Researcher: The target is the cyanobacterial phycobilisome degradation protein NblA: MLIREIVQQALKTRYLTREAEDQLRQLLRSKYDSQDLQAFMNLQNAVMEGQVQQESRPFLDNLLILRDDKLSCI

The starting binder is a nanobody, numbered sequentially along its chain: EVQLVESGGGVVQPGGSLRLSCAASGFSVSDSFLYWYRQAAGIERELIASITPDDATLYVDSVKGRFTISRDNSENTMYLQMNSLRAEDTGLYYCAATDLSAGDIFEQYWGQGTLVTVSS

Structure prediction before any mutation:
Amino acid sequence: MLIREIVQQALKTRYLTREAEDQLRQLLRSKYDSQDLQAFMNLQNAVMEGQVQQESRPFLDNLLILRDDKLSCI
Amino acid sequence: EVQLVESGGGVVQPGGSLRLSCAASGFSVSDSFLYWYRQAAGIERELIASITPDDATLYVDSVKGRFTISRDNSENTMYLQMNSLRAEDTGLYYCAATDLSAGDIFEQYWGQGTLVTVSS
Repeated sequence: MLIREIVQQALKTRYLTREAEDQLRQLLRSKYDSQDLQAFMNLQNAVMEGQVQQESRPFLDNLLILRDDKLSCI
Repeated sequence: EVQLVESGGGVVQPGGSLRLSCAASGFSVSDSFLYWYRQAAGIERELIASITPDDATLYVDSVKGRFTISRDNSENTMYLQMNSLRAEDTGLYYCAATDLSAGDIFEQYWGQGTLVTVSS
């Protein structure tokens, strides 16, 4: 499964499962094209803006993290 | 605490070279997605180069062939070698990272920026 496909599904459902997050970790370790990089960066922005909820990071933890270390998507 | 500290910026003549460094602490560059961005005055910050843990690289067309992103895992540091510099390369250069091992992959850590000025 491509990074862009995982991103599209997460943006559509507004939810990122632990499985999808683990797939992204594996895919981001290796070669990808500029489309996949842009897709991942779009998902990063959506997560930091609260548009996508991570199964792995409950609401309170996500809020605290966003306040402390956001820079650009911050 | 995660920190990224850039250095190596300065004033250089057109056609010259600079090497930017970005020292990381609080996470390992070996398991991180690493980026360089630049921001010229009045323009949004743009991604110019990236490197993965497996050493795959991407560059935007405007720097391809002139800039090289790299890292030294033993020093926990990433680099941007900039050759054949042009006036249009003037701007603030930021390093950034996403820790793929233990961190939240949706956080991007940022340095403070280092200024590069290309002028005669």

Where do they meet?

Modeller: On a mostly helical surface. The binder's CDR1 and CDR2 gather around target Arg29 and the loop that follows, CDR3 reaches target Arg25, Phe40 and Gln44, and the framework covers target Leu37 and Met41. All structures and binding effects here are computed, not measured, and may be mistaken.

Researcher: What does I105L do in CDR3?

Modeller: It is predicted to be neutral. Leucine keeps the backbone hydrogen bond to target Gln44 and most of the packing, exchanging target Glu21 for Leu28. The two aliphatic shapes seem interchangeable, and the starting design stays.

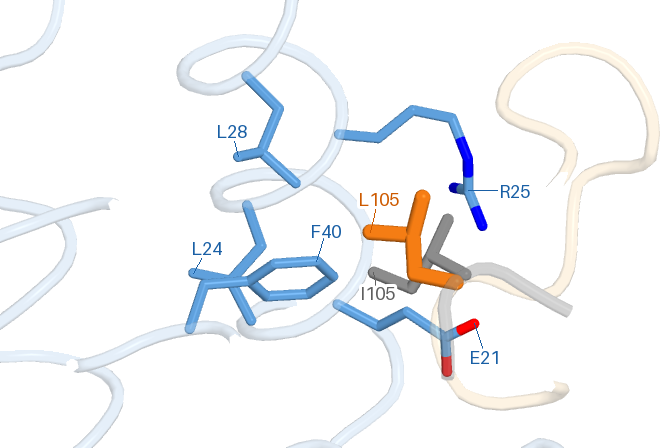
I105L beside target Glu21, Leu24 and Leu28, with the old side chain gray, the new one orange and target residues blue. Each close-up shows one of several predicted models, with close polar atoms joined by dashes; the text goes by what most predictions agree on, which may be fewer bonds.

Researcher: And L58F in CDR2?

Modeller: Also neutral in the prediction. Phenylalanine still rests on target Leu37 and adds Ser34, with no apparent gain, so leucine stays.

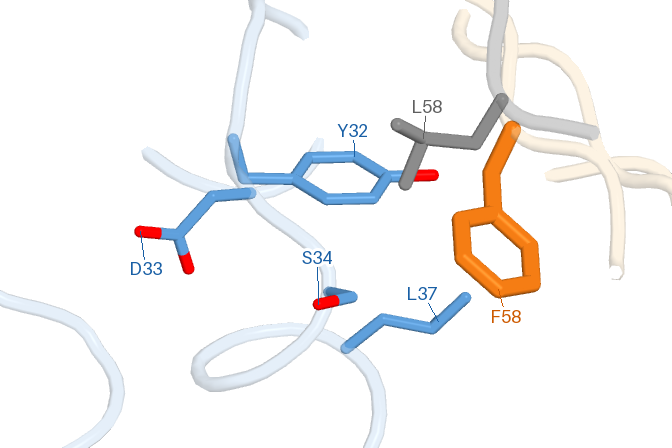
L58F with target Ser34 and Leu37.

Researcher: What about T52M and D54A in CDR2, with I105Q?

Modeller: This mutant is predicted to be deleterious. Binder Thr52 and Asp54 originally hydrogen-bond to the backbone of target Arg29, while binder Ile105 lies against target Leu24 and Phe40. The mutant cannot be placed reliably, so its contacts are unknown.

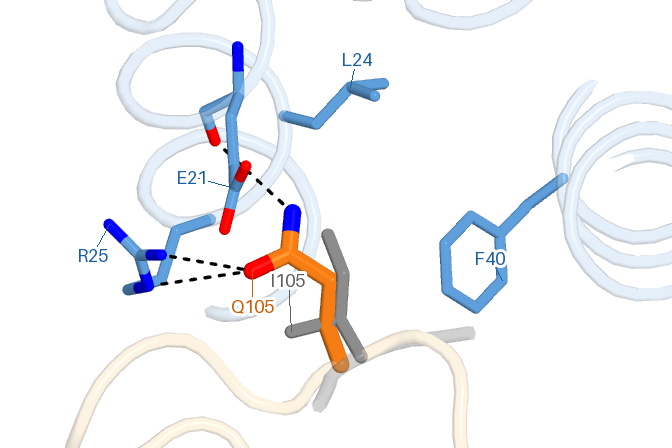
I105Q with target Leu24, Arg25 and Phe40.

Researcher: D31S in CDR1, with S101R and Q108D in CDR3?

Modeller: The predicted effect is deleterious. Serine cannot keep aspartate's salt bridge to target Arg29, while the other two positions had little contact to lose. That bridge may matter, but the mutant's pose is uncertain and no mutation is isolated.

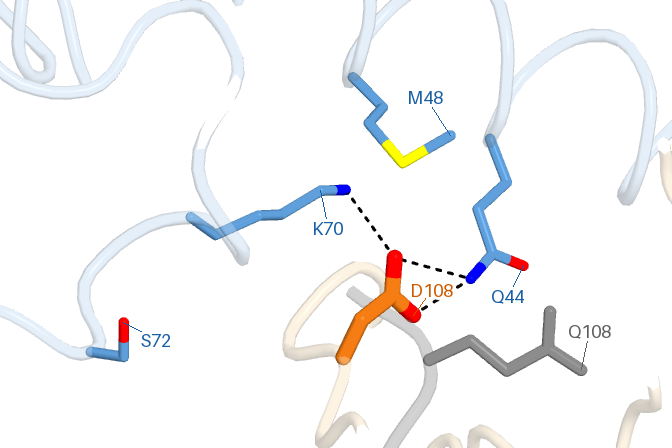
Q108D with target Gln44 and Met48.

Researcher: How do I105M, F106S and E107M fare together in CDR3?

Modeller: They are predicted to be deleterious. Binder Phe106 normally sits among target Leu16, Phe40, Leu43 and Val47, a hydrophobic patch that small, polar serine would probably cover poorly. Without a dependable pose, that remains an inference.

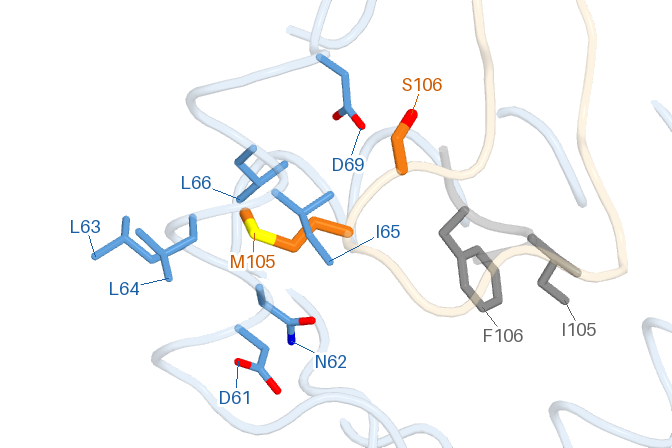
F106S and I105M laid onto the earlier design's pose, with target Leu63, Leu64 and Ile65.

Researcher: What about F33H in CDR1?

Modeller: It is predicted to be strongly beneficial, giving the best design so far. Phenylalanine touches target Leu28, Tyr32 and Leu37, whereas histidine concentrates on Tyr32, both packing and hydrogen-bonding there. A smaller side chain may fit more easily beside this target loop.

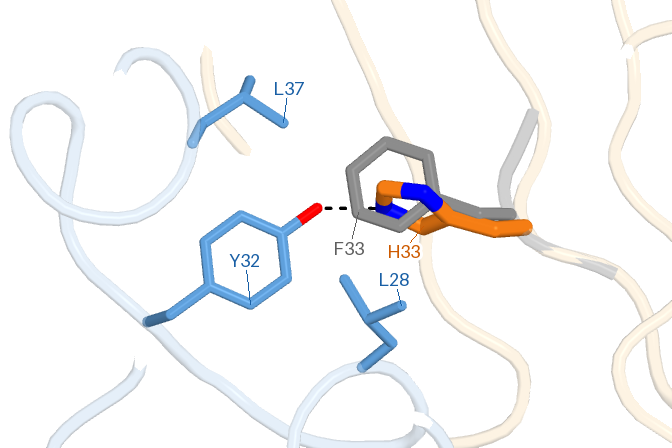
F33H with target Leu28, Tyr32 and Leu37.

Researcher: With His33 carried forward, what does T52N do?

Modeller: The prediction is deleterious. Threonine hydrogen-bonds to the target backbone at Arg29, while asparagine bonds at Leu28 and Ser30. Binder Asp54 also loses its hold on target Arg29, suggesting that the placement of these bonds matters.

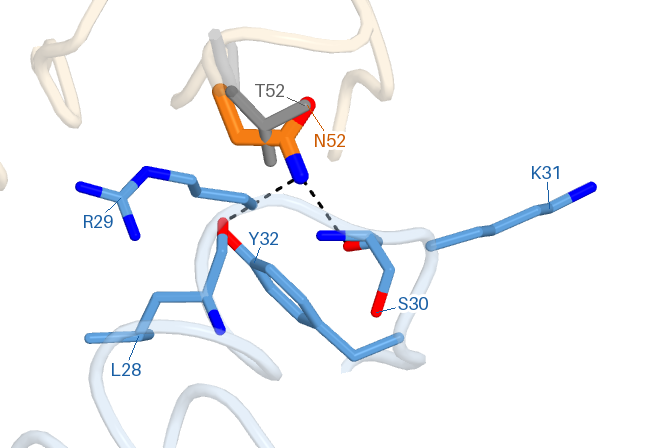
T52N with target Leu28, Arg29 and Ser30.

Researcher: And A56Q, further along CDR2?

Modeller: It is predicted to be deleterious. Alanine lies against target Lys31, but glutamine meets Ser30 instead. A short side chain may suit this spot better.

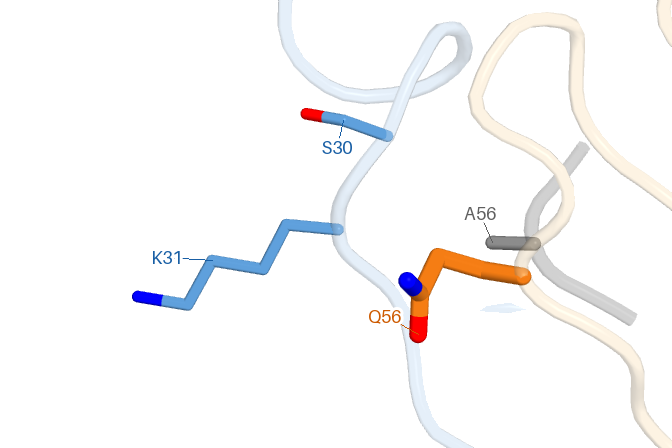
A56Q with target Ser30 and Lys31.

Researcher: What about H33I, D54R and G103P, one in each CDR?

Modeller: Together they are predicted to be beneficial, and all three enter the best design so far. Isoleucine gives up target Tyr32 for nonpolar contact with Leu28. Arginine keeps aspartate's contacts with target Arg29 and Ser30, and proline keeps the backbone hydrogen bond to target Arg25, perhaps stiffening CDR3. Binder Thr52 also gains a bond to the backbone of target Ser30. No single mutation can take the credit.

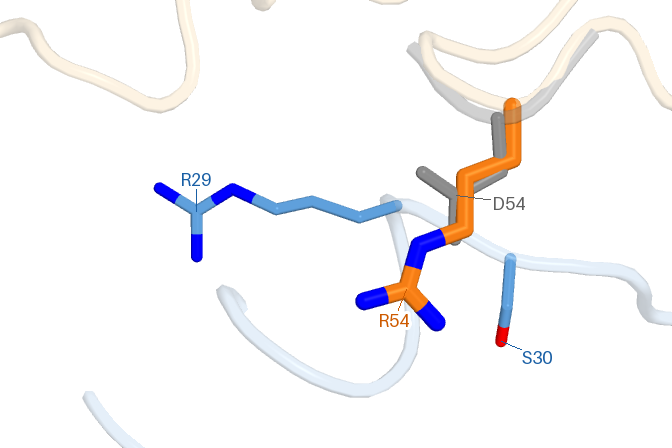
D54R with target Arg29 and Ser30.

Researcher: On that background, D31Y?

Modeller: It is predicted to be strongly deleterious. Aspartate's salt bridge to target Arg29 gives way to a glancing tyrosine contact, and binder Thr52 loses its bonds to the target backbone. Pairing with that arginine appears important.

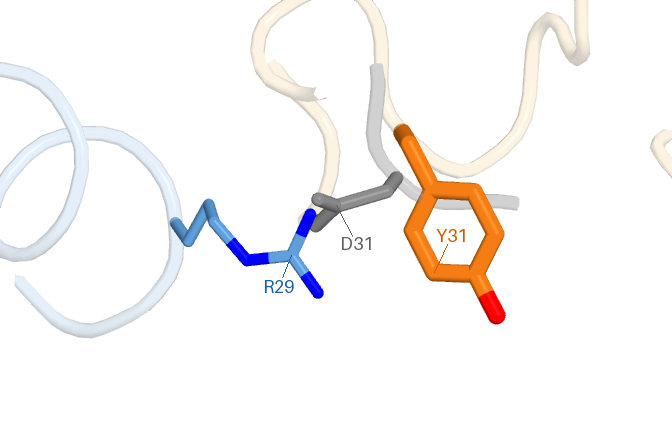
D31Y with target Arg29.

Researcher: What does P53V do in CDR2?

Modeller: Its predicted effect is deleterious. Valine touches target Arg29 as proline does, but neighbouring binder Thr52 loses its hydrogen bonds to the target. Proline's ring may hold CDR2 in the shape those bonds need.

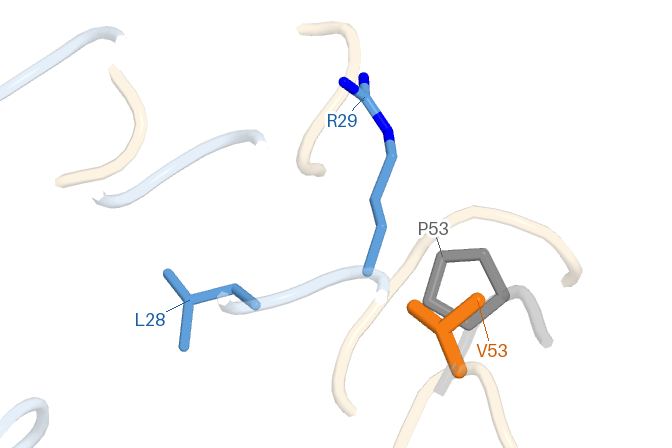
P53V with target Leu28 and Arg29.

Researcher: D31E with I105H and F106Q?

Modeller: This combination is predicted to be strongly deleterious. It lengthens the acid facing target Arg29 and puts polar groups where hydrophobic ones met target Arg25 and the Phe40 patch. Lost packing is plausible, but no trustworthy pose emerges to confirm it.

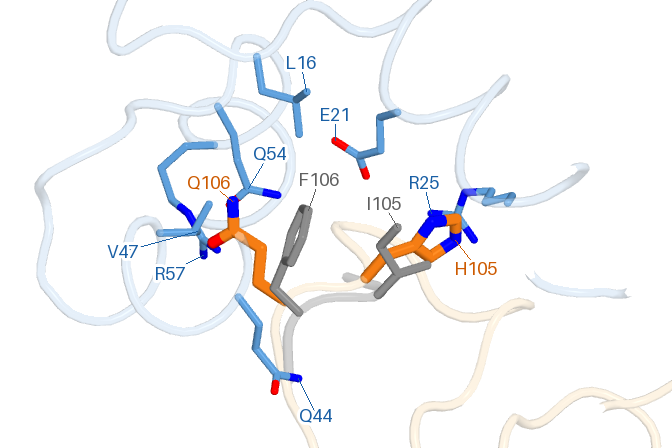
F106Q and I105H laid onto the earlier design's pose, with target Leu16, Arg25 and Val47.

Researcher: How about L58K?

Modeller: Strongly deleterious, by the prediction. Leucine now nestles against target Tyr32, Asp33 and Leu37, whereas lysine reaches only Ser34. Binder Leu47 also loses target Leu37. A charge seems ill suited to this largely nonpolar contact.

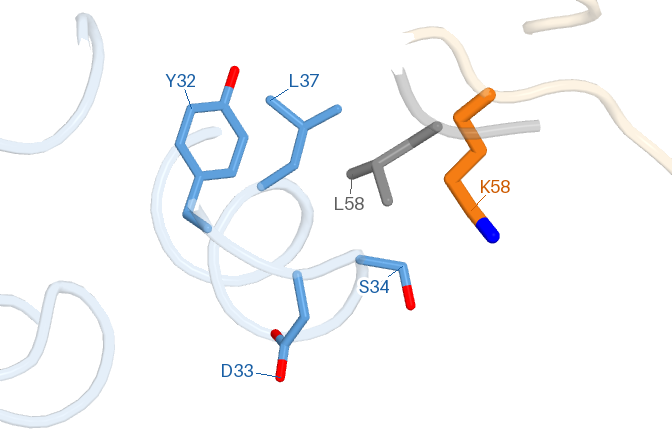
L58K with target Tyr32, Ser34 and Leu37.

Researcher: And D31E and L58W, with L100E in CDR3?

Modeller: The mutant is predicted to be strongly deleterious. The pose shifts, and tryptophan meets target Leu37 and Gln38. Neither glutamate holds a steady contact, so binder position 31 loses its salt bridge and position 100 its packing on target Leu28 and Arg29. Negative charge alone seems insufficient to engage that arginine.

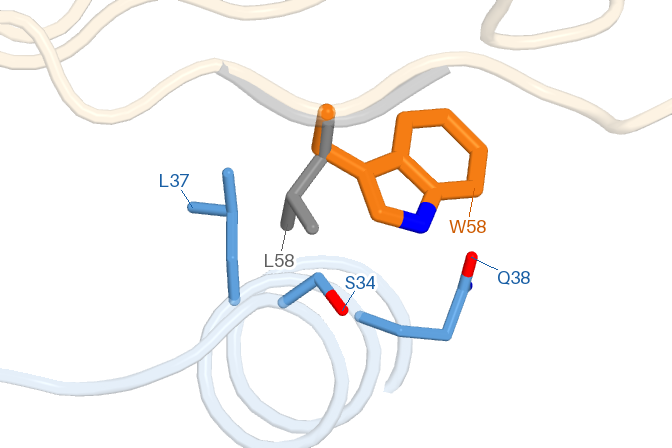
L58W with target Leu37 and Gln38, the old binder laid onto the new pose.

Researcher: What about Y35W in CDR1, with R54K and L100T?

Modeller: They are predicted to be deleterious together. Tryptophan keeps target Met41 and adds Leu37, but lysine loses the backbone pairing with target Arg29. Threonine hydrogen-bonds to that arginine yet lacks leucine's backbone bond to target Arg25. The losses may outweigh the added packing.

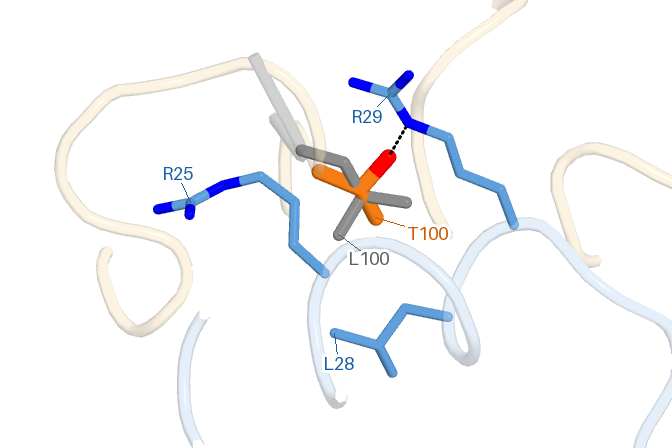
L100T with target Arg25, Leu28 and Arg29.

Researcher: P53A, R54E and L100Y?

Modeller: The prediction is strongly deleterious. Glutamate preserves the contacts at binder position 54, and tyrosine still lies against target Leu28 and Arg29, with altered hydrogen bonds. Alanine only grazes target Arg29, where proline packed. This mutant alone cannot separate the three effects.

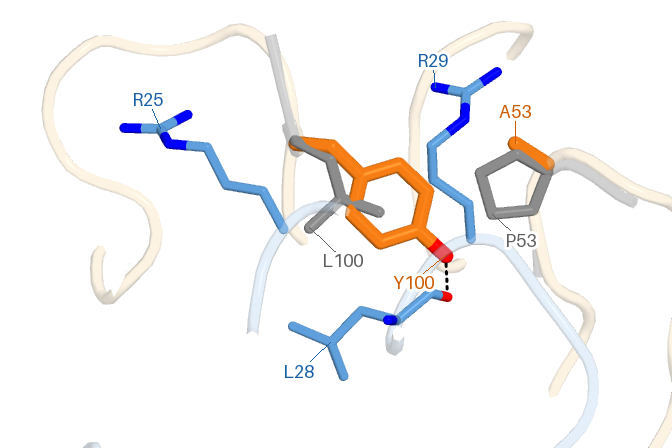
L100Y and P53A with target Arg25, Leu28 and Arg29.

Researcher: And P53A by itself?

Modeller: It too is predicted to be strongly deleterious, so it could account for the previous result. Alanine has no lasting contact with target Arg29, binder Thr52 loses its bonds to the target backbone, and binder Arg54 bonds differently to Arg29. This again suggests that proline organizes CDR2.

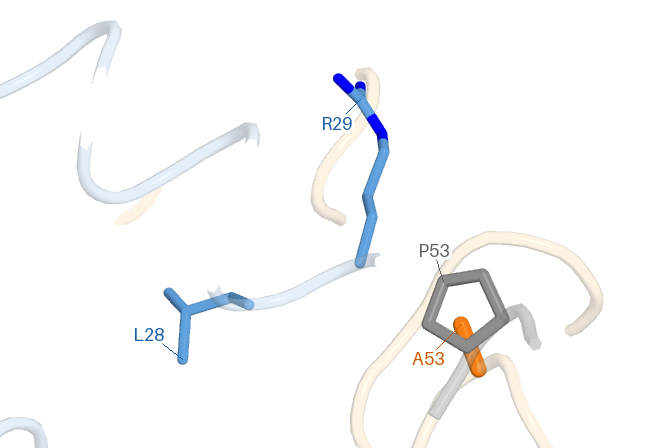
P53A with target Leu28 and Arg29.

Researcher: What do I33R, R54D and L58H do?

Modeller: Their combined effect is predicted to be deleterious. Arginine adds hydrogen bonds to target Leu28 and Tyr32, and aspartate keeps the existing contacts. Histidine retains target Leu37 but trades Tyr32 and Asp33 for Ser34, while binder Thr52 also loses target Tyr32. Poorer CDR2 packing may be responsible.

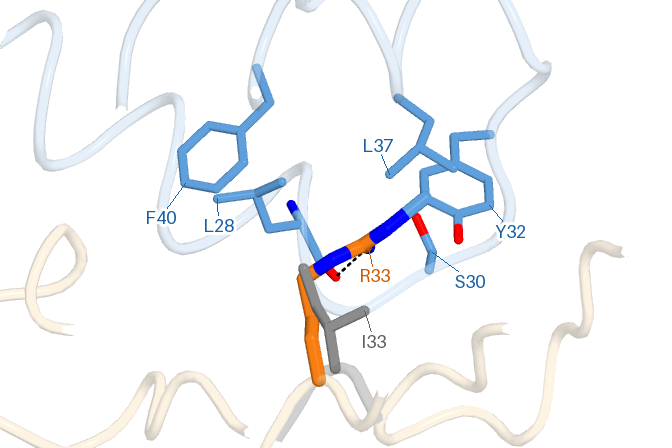
I33R with target Leu28 and Tyr32.

Researcher: What about P53W?

Modeller: It is predicted to be strongly deleterious. Tryptophan still contacts target Arg29 and even hydrogen-bonds to its backbone, but binder Thr52 loses its bonds, as with valine and alanine. Extra bulk apparently cannot replace proline's geometry.

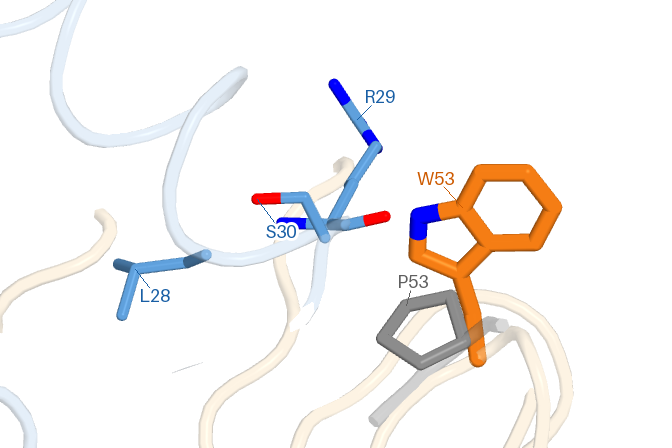
P53W with target Leu28, Arg29 and Ser30.

Researcher: Which design is best overall?

Modeller: The one carrying F33I, D54R and G103P relative to the start. It is predicted to be far better than the starting nanobody, with a confidently modelled interface: EVQLVESGGGVVQPGGSLRLSCAASGFSVSDSILYWYRQAAGIERELIASITPRDATLYVDSVKGRFTISRDNSENTMYLQMNSLRAEDTGLYYCAATDLSAPDIFEQYWGQGTLVTVSS

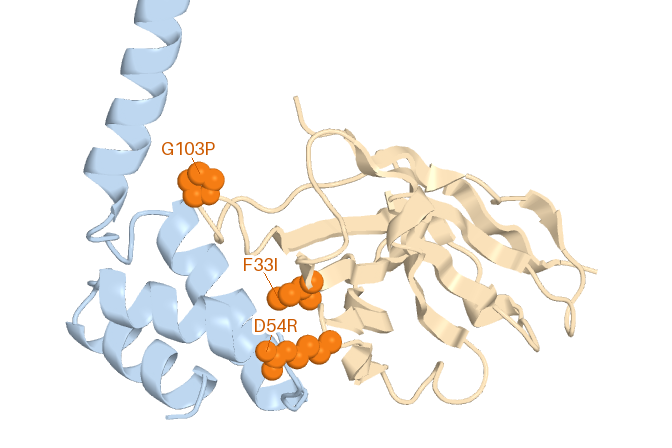
The whole final complex, with the target pale blue, the binder pale orange and the side chains that differ from the start as orange spheres.

Researcher: So what does this target want from a binder?

Modeller: The predictions favor a close fit around target Arg29. On the binder, that means Asp31 for the salt bridge, Thr52 and the backbone of residue 54 for hydrogen bonds, and Pro53 and Leu100 for packing. They also favor histidine or isoleucine over phenylalanine at binder position 33, small Ala56, and leucine or phenylalanine at 58 against target Leu37.

In CDR3, they favor an aliphatic residue at 105 and Phe106 against the target's hydrophobic patch, although the evidence for binder positions 100 and 106, like that for Ile33, Arg54 and Pro103, comes only from combined mutations. They argue against replacing binder Pro53, removing the Asp31 salt bridge, putting lysine at 58, or making 105 and 106 polar. New contacts are not expected to help if they cost CDR2 its hydrogen bonds to the target backbone.